# Design review: a nanobody against a Sel1 repeat protein

The starting design is a 123-residue nanobody (VHH) that has no reliably modelled position on its target, a Sel1 repeat family protein from an unclassified Idiomarina. The target sequence may be a single domain of that protein. All structures and binding outcomes here are computer predictions, not measurements.

Target sequence: MSRNDINQWQTDLLARVDSLIATLQQQPALTVESVDDKRPDQRPSVAKRAKYHYVKAAECYQDTPFRAAKHFRRAAMLGHSKSMRFLGQMYQTGEHLPQSDFHAFAWILLASKAGDSQASDMLDALKQRLTTVLIIAAARLAAERFEQMCDID

Starting design: QVQLVESGGGLVQAGGSLRLSCAASGRTSGIFLMAWFRQAPGKEREFVAAVIGDDPTRYADSVKGRFTISRDNAKNTVFLQMNSLKPEDTAVYYCAAGTIGSRVERKEDLDYWGQGTQVTVSS

Predicted starting complex, target first:
């Protein structure tokens, strides 16, 4: 696989992730309660649950930062773009998480595609710290995370 | 580089109110929290209030119920509404900003600082 093929593959993957995230954020199905089971219908929307976990992460970060990371991850898996960026930043610095530019890139790529304008600047810096092989692997991880987000009701 | 610019300081009578503003500019993508500290003459710089992320707030005990911090995330601007001001609130007020690794109450952990704005509360 040549360097040009890898770059094209990366570009195509990023475009697909972007399209799928935009589709998820616009889907009425997240608000549609076809539900005969009242418990699923009574649940707050994905956006409200994501915001809840984001607020919890910020509330507990100063005292229990590992618990905050768990809340950031829950919010991120619910599609919360700012939580994806902050979780990625925690991986990038290694603050209270094992340092990993790989995991940072995967989360920050999702944040950027989900509309976090600040995440795009971070991607360029992280690309300089990762090999092309690792960038491709992190993009595949980001796509796997997005598919898991699609399974969340 | 991040630049922080404070405004809104001045002279006010005891019991009065002031609203401070702090605007962040430059490469603000790493900012996770913004905070206010103050320094009275002859004292160490002390924590006043912070916004962590977009919403959660933390206050020093001496200002709870009187001061309100808020953040305009679209503009990376924080405000400090200071009500029921007392002479002991007289200080230079500094805006500070930190990254995800900063501890809000530890001044040495904050990465960026403004120039300060004087608040003077007269009897």

Residues are numbered sequentially along each chain, without an antibody numbering scheme. Each step applies a pair of mutations to the running best.

## CDR2 and the helix bearing target Ala58

Step 1 makes D55E/P56S in CDR2. With the starting pose unsettled, neither Asp55 nor Pro56 has contacts to describe. Bearing these substitutions, the binder is predicted to bind the target much more strongly, and it becomes the running best. Glu55 packs against target Val55, and Ser56 against target Ala58 and Glu59. Removing proline may free the loop to lie along this helix, though the longer acid could also contribute.

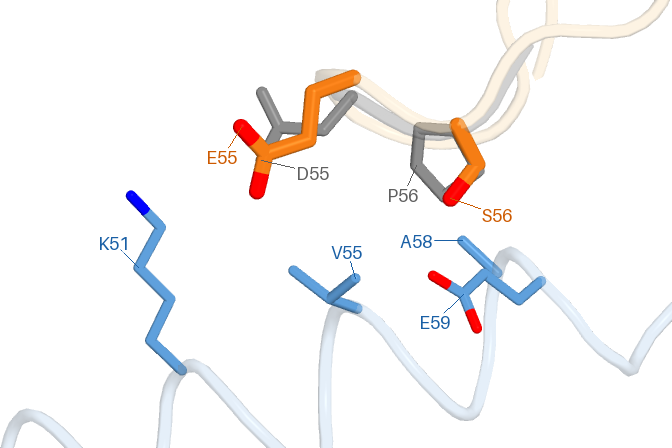
P56S/D55E beside target Lys51, Val55, Ala58 and Glu59, with old side chains gray, new ones orange and target residues blue. The close-ups each come from a single predicted structure, whose polar contacts are dashed; the description keeps to bonds found in a majority of the models.

Step 2 makes G53M/G101Y. Binder Gly53 grazes target Tyr54 and Ala58, while Gly101 in CDR3 grazes target Tyr61 and Glu95. Under these mutations, predicted binding is far worse, and the pair is dropped. The model no longer places the binder reliably. Either bulky side chain could crowd the interface or restrict a backbone that relies on glycine.

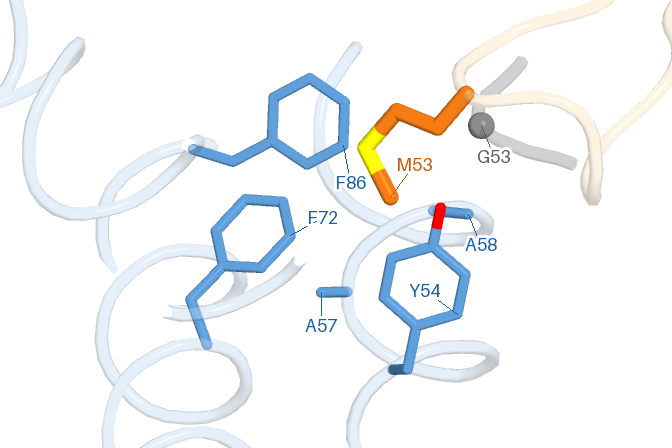
G53M with target Tyr54, Ala57, Ala58, Phe72 and Phe86.

## CDR1, CDR2 and the target's aromatic patch

Step 3 makes F32S/S56F. Phe32 in CDR1 packs against target Ala58, Tyr61, Phe72 and Phe86, and Ser56 rests on target Ala58 and Glu59. The computed ranking puts this variant far below the running best. No dependable pose remains. Serine probably leaves the aromatic patch uncovered, and a ring at position 56 may be too large to sit so near the helix.

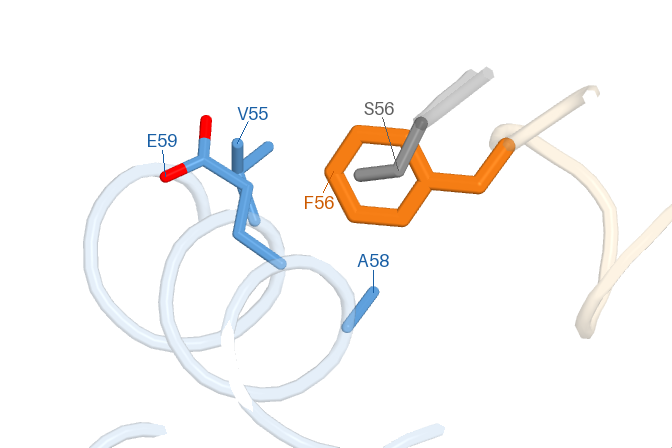
S56F with target Val55, Ala58 and Glu59.

Step 4 makes G30D/F32L, both in CDR1. Gly30 only brushes target Gln89, and Phe32 covers the aromatic patch. Predicted affinity, with the running best as reference, decreases sharply. The pose is again uncertain. Leucine is hydrophobic but lacks the flat face that suits aromatic neighbours, although the new charge at position 30 could equally be responsible.

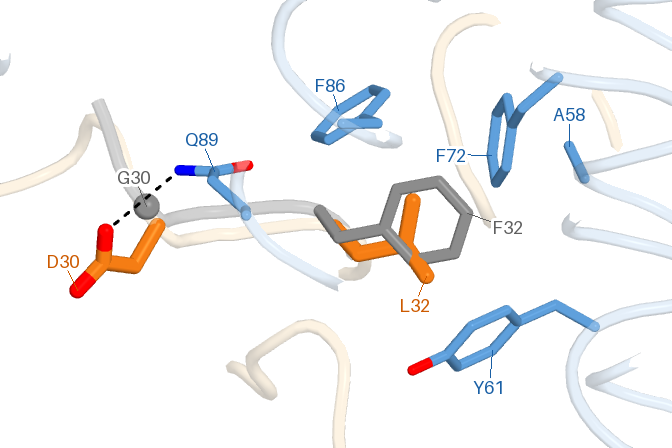
F32L/G30D with target Ala58, Tyr61, Phe72, Phe86 and Gln89.

Step 5 makes S29F/E55D. Ser29 in CDR1 hydrogen-bonds through the backbone to target Arg85, Gln89 and Gln118 and packs against Gln118 and Met122. Binder Glu55 lies on target Val55. With these substitutions, the binder is expected to bind much less strongly, and Ser29 and Glu55 stay. The variant has no settled position. A ring may not fit where serine sits, or the return to the shorter aspartate may undo part of step 1.

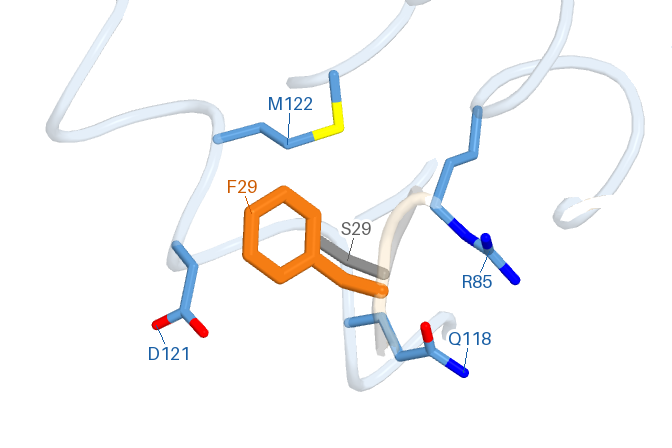
S29F with target Arg85, Gln118, Asp121 and Met122.

Step 6 makes E55L/S102Q. Glu55 packs against target Val55, and Ser102 in CDR3 has a backbone hydrogen bond to target Gln62. Modelled binding under this pair is worse, so it is set aside. Gln102 keeps the backbone bond, but Leu55 makes only glancing contact with target Lys51 and Val55. Looser packing may explain the loss, as may removing an acid near Lys51, though an effect of Gln102 cannot be excluded.

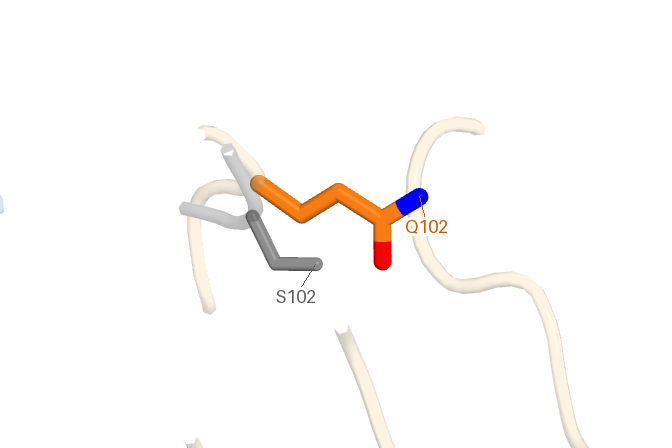
S102Q, with no target residue close enough to be drawn.

Step 7 makes I31F/G53R. Ile31 in CDR1 lightly touches target Phe86, and Gly53 lies just beside target Tyr54 and Ala58. The prediction places this variant far below the running best. It cannot be positioned with confidence. Arginine would bring a charge into largely hydrophobic surroundings near target Lys82, and the larger residue at position 31 may add crowding.

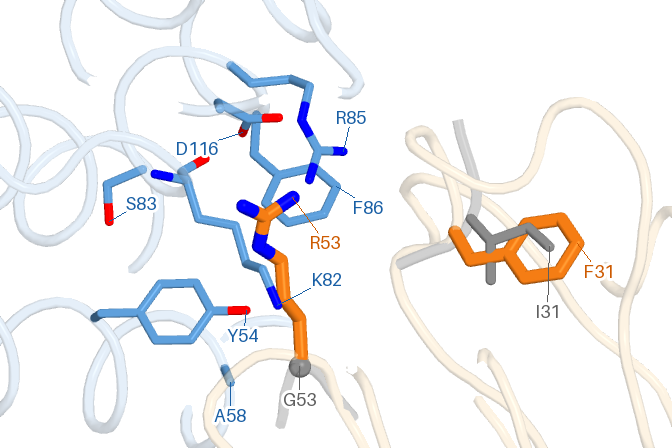
G53R/I31F laid onto the earlier design's pose, with target Tyr54, Ala58, Lys82, Arg85 and Phe86 among the residues drawn.

## CDR3 near target Gln62

Step 8 makes R103F/D109S in CDR3. Arg103 makes only marginal contact with target Gln62, and Asp109 has no consistent target contact. Computed affinity increases, and this variant becomes the running best. Phe103 packs against target Tyr61, Gln62 and Pro65, while binder Ser29 loses its packing on target Met122. Ser109 still has no steady partner. The likely source of the gain is the new ring, which suits tyrosine and proline surfaces, though an indirect effect of Ser109 is possible.

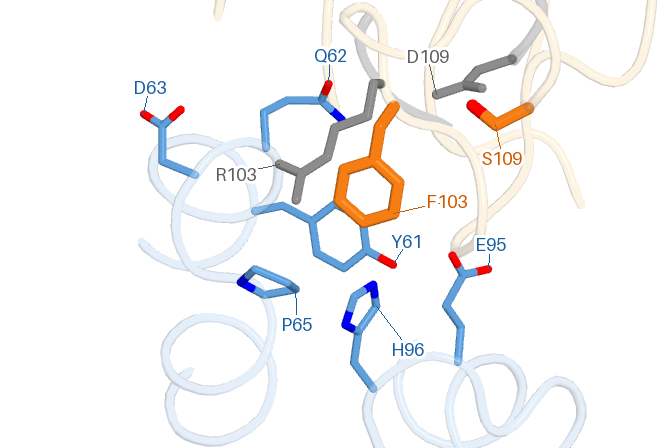
R103F/D109S with target Tyr61, Gln62, Asp63, Pro65, Glu95 and His96.

## Binder Ser29 and the CDR2 loop

Step 9 makes S29R/S56G. Ser29 now has a backbone hydrogen bond to target Arg85 and packs against Gln118, while Ser56 sits on target Ala58 and Glu59. Carrying these mutations, the binder is predicted to bind far less strongly, and neither is kept. Arg29 packs against target Asp121 in place of serine's contacts, Gly56 hardly reaches the helix, and binder Phe32 loses target Ala58. Loosening both CDR1 and CDR2 probably outweighs the new contact.

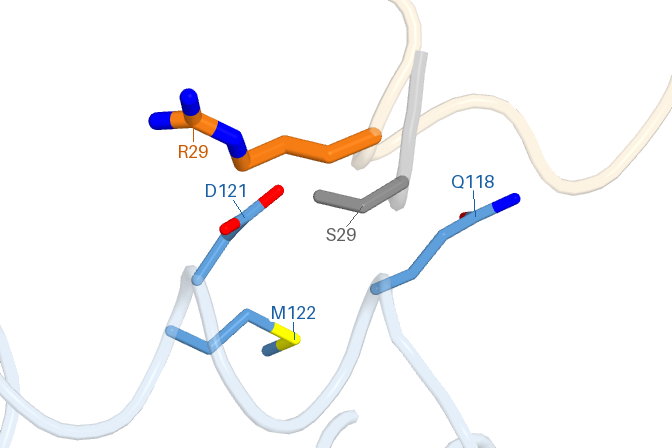
S29R with target Gln118, Asp121 and Met122.

Step 10 makes S29A/G30P. Ser29 contacts target Arg85 and Gln118, and Gly30 by now has no regular partner. Under this pair, predicted binding is essentially unaffected, and the running best stands. Ala29 skims target Gln118, Pro30 skims Gln89 and Gln118, and binder Phe32 loses target Ala58. The bond to Arg85 is gone, so either it is dispensable or proline compensates by stiffening the loop.

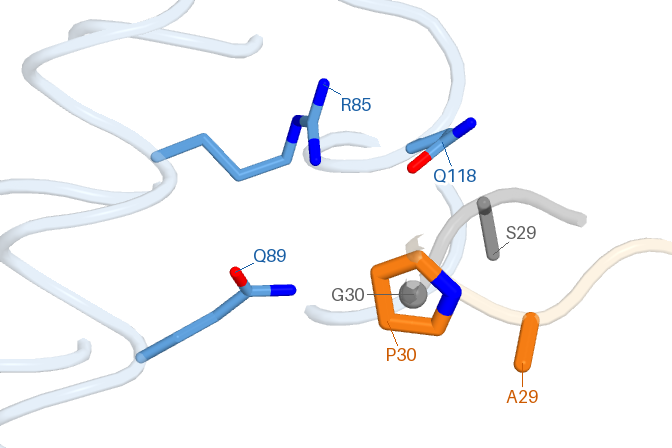
S29A/G30P with target Arg85, Gln89 and Gln118, the old binder laid onto the new pose.

Step 11 makes S29G/I52G. Ser29 has the same partners as before, and Ile52 in CDR2 packs against target Ala58 and Gln62. The variant ranks far below the running best in the prediction and is discarded. No trustworthy pose emerges. Since step 10 tolerates losing the serine, the missing isoleucine bulk is the likelier cause, but the new glycines could also make either loop too flexible.

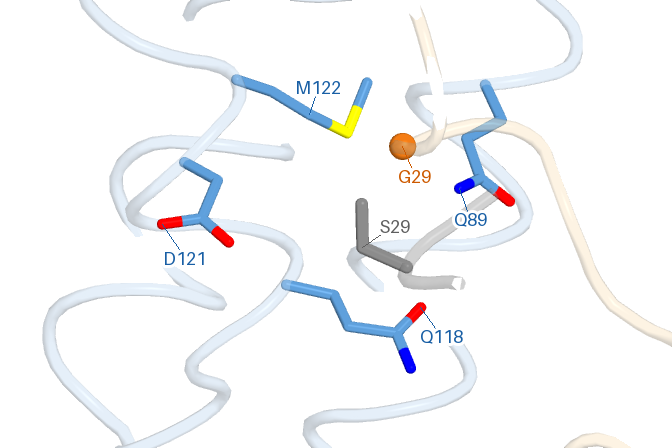
S29G with target Gln89, Gln118, Asp121 and Met122.

Step 12 makes S29Q/G53L. Ser29 meets target Arg85 and Gln118, and Gly53 has slight contact with target Tyr54 and Ala58. Expected affinity is roughly maintained, and the running best is unchanged. Gln29 packs against target Gln118, Leu53 against target Tyr54, Ala58, Phe72 and Phe86, and binder Glu55 gains target Tyr54. In exchange, binder Phe32 loses target Ala58, Ile100 loses target Phe72, and Asp54 loses its salt bridge to target Lys82. Leucine seems to fit by displacing its neighbours, so size alone does not explain steps 2 and 7.

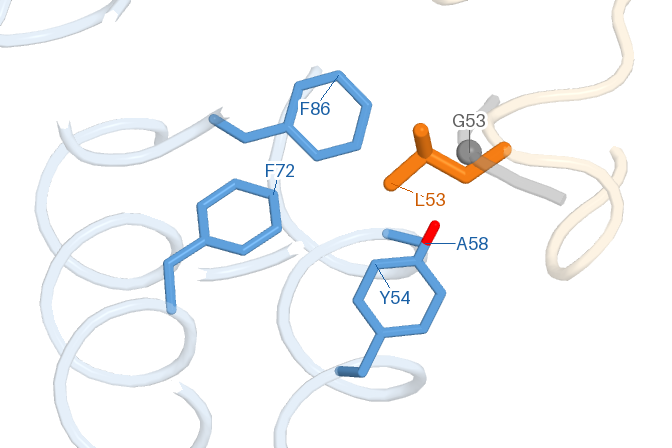
G53L with target Tyr54, Ala58, Phe72 and Phe86.

## Target Lys82, Gln89 and the surrounding surface

Step 13 makes D54N/I100L. Binder Asp54 packs against target Tyr54 and forms the salt bridge to Lys82. Ile100 in CDR3 has a backbone hydrogen bond to target Tyr61 and packs against Tyr61, Phe72, Phe86, Gln89 and Met90. With these substitutions, the binder is modelled to bind less strongly, and they are not adopted. Asn54 offers Lys82 only a neutral hydrogen bond and no longer packs on Tyr54. Leu100 keeps the backbone bond but loses Phe72 and Met90. Both the lost charge pairing and the altered branching plausibly contribute.

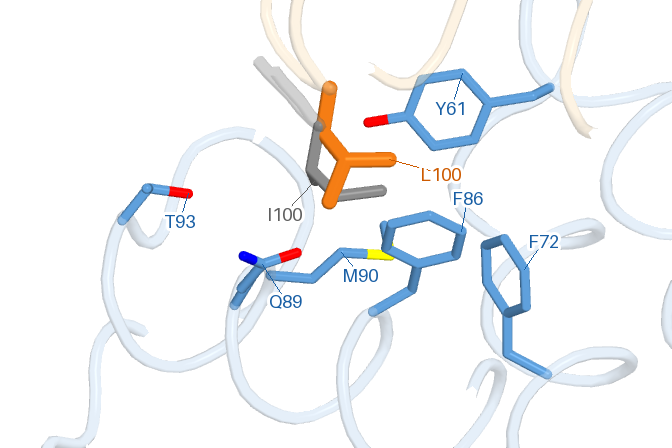
I100L with target Tyr61, Phe72, Phe86, Gln89, Met90 and Thr93.

Step 14 makes G30I/I100T. Gly30 has no stable target contact, and Ile100 lies between the aromatic patch and target Gln89 and Met90. Predicted binding under these mutations is far better, and the variant becomes the running best. Thr100 gives up Phe72 but keeps the other contacts, adding backbone and side-chain hydrogen bonds to Gln89. Ile30 also bonds to Gln89 through the backbone. Binder Thr99 gains packing on that glutamine and Ser29 a hydrogen bond to target Asp121, while Phe32 loses target Ala58. Threonine branches like isoleucine and adds a hydroxyl, which probably suits this partly polar site. Both loops now converge on Gln89, so the credit cannot be divided between the mutations.

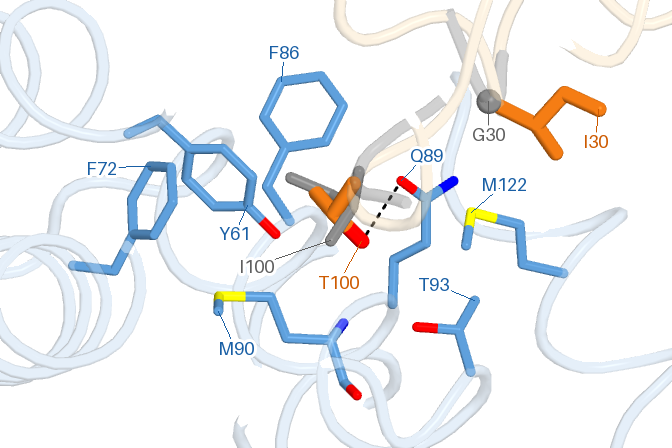
I100T/G30I with target Tyr61, Phe72, Phe86, Gln89, Met90, Thr93 and Met122.

Step 15 makes F32I/F103S. Phe32 packs against target Tyr61, Phe72 and Phe86. Phe103 now covers target Tyr61, Gln62, Pro65, Glu95 and His96. The computed ranking places the variant far below the running best, so both rings stay. Without them the binder has no well-defined placement, probably because the smaller side chains cannot cover the surface around Tyr61.

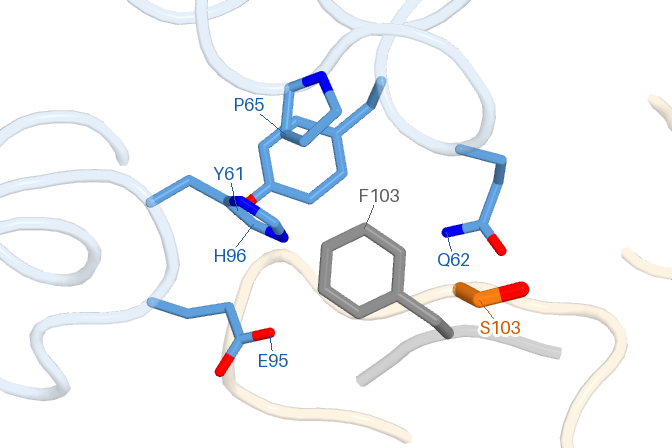
F103S laid onto the earlier design's pose, with target Tyr61, Gln62, Pro65, Glu95 and His96.

Step 16 makes G53S/D54L in CDR2. Gly53 grazes target Tyr54 and Ala58. Asp54 packs against and hydrogen-bonds to target Tyr54, and forms a salt bridge with Lys82. Predicted affinity falls steeply, and the pair is dropped. The pose becomes unreliable. Leucine can make neither polar interaction, a likely cost consistent with step 13, though Ser53 may also disturb the loop.

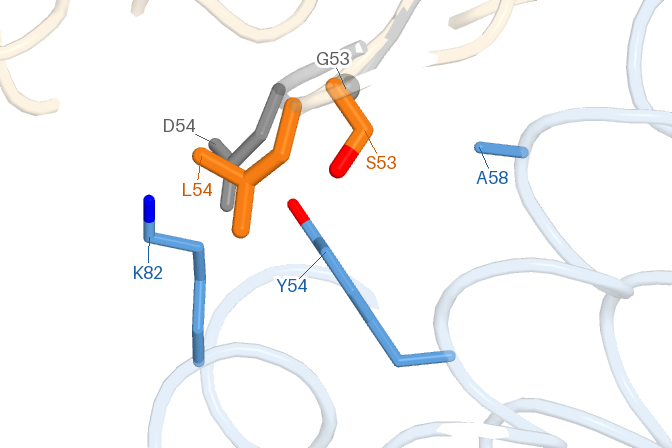
D54L/G53S laid onto the earlier design's pose, with target Tyr54, Ala58 and Lys82.

## What this target wants from a binder

The best design overall comes from step 14 and carries G30I/D55E/P56S/I100T/R103F/D109S. It has a confidently modelled interface and is predicted to bind far better than the start.

Final design: QVQLVESGGGLVQAGGSLRLSCAASGRTSIIFLMAWFRQAPGKEREFVAAVIGDESTRYADSVKGRFTISRDNAKNTVFLQMNSLKPEDTAVYYCAAGTTGSFVERKESLDYWGQGTQVTVSS

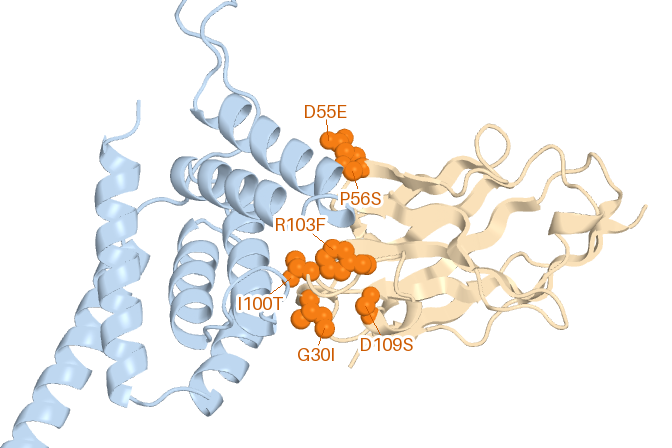
The final complex, with the target pale blue, the binder pale orange and side chains that differ from the start as orange spheres.

The predictions favor aromatic cover around target Tyr61, with binder Phe32 reaching Phe72 and Phe86, and binder Phe103 reaching Pro65 and His96. They also favor hydrogen bonding to target Gln89, supplied by the small, branched, polar Thr100 and the backbone at Ile30.

In CDR2, the favored arrangement is hydrophobic Ile52 against target Ala58 and Gln62, acidic Asp54 facing target Lys82, and small Ser56 against the helix. Glu55 accompanies the better designs, although it is not among the final interface's main contacts. Around the rim, binder Arg27, Arg58 and Arg106 form salt bridges with target Asp121, Asp63 and Glu95 respectively, and backbone bonds at binder Ser102 and Val104 hold target Gln62. No step tests these arginines.

The predictions argue against replacing Phe32, stripping the side chains from positions 52, 56 or 103, or neutralizing Asp54. Variants with phenylalanine, arginine or glycine at position 29, or methionine, arginine or serine at position 53, also fare poorly, whereas those with Ala29, Gln29 or Leu53 only hold level. Because the mutations come in pairs, each single-position preference remains an inference.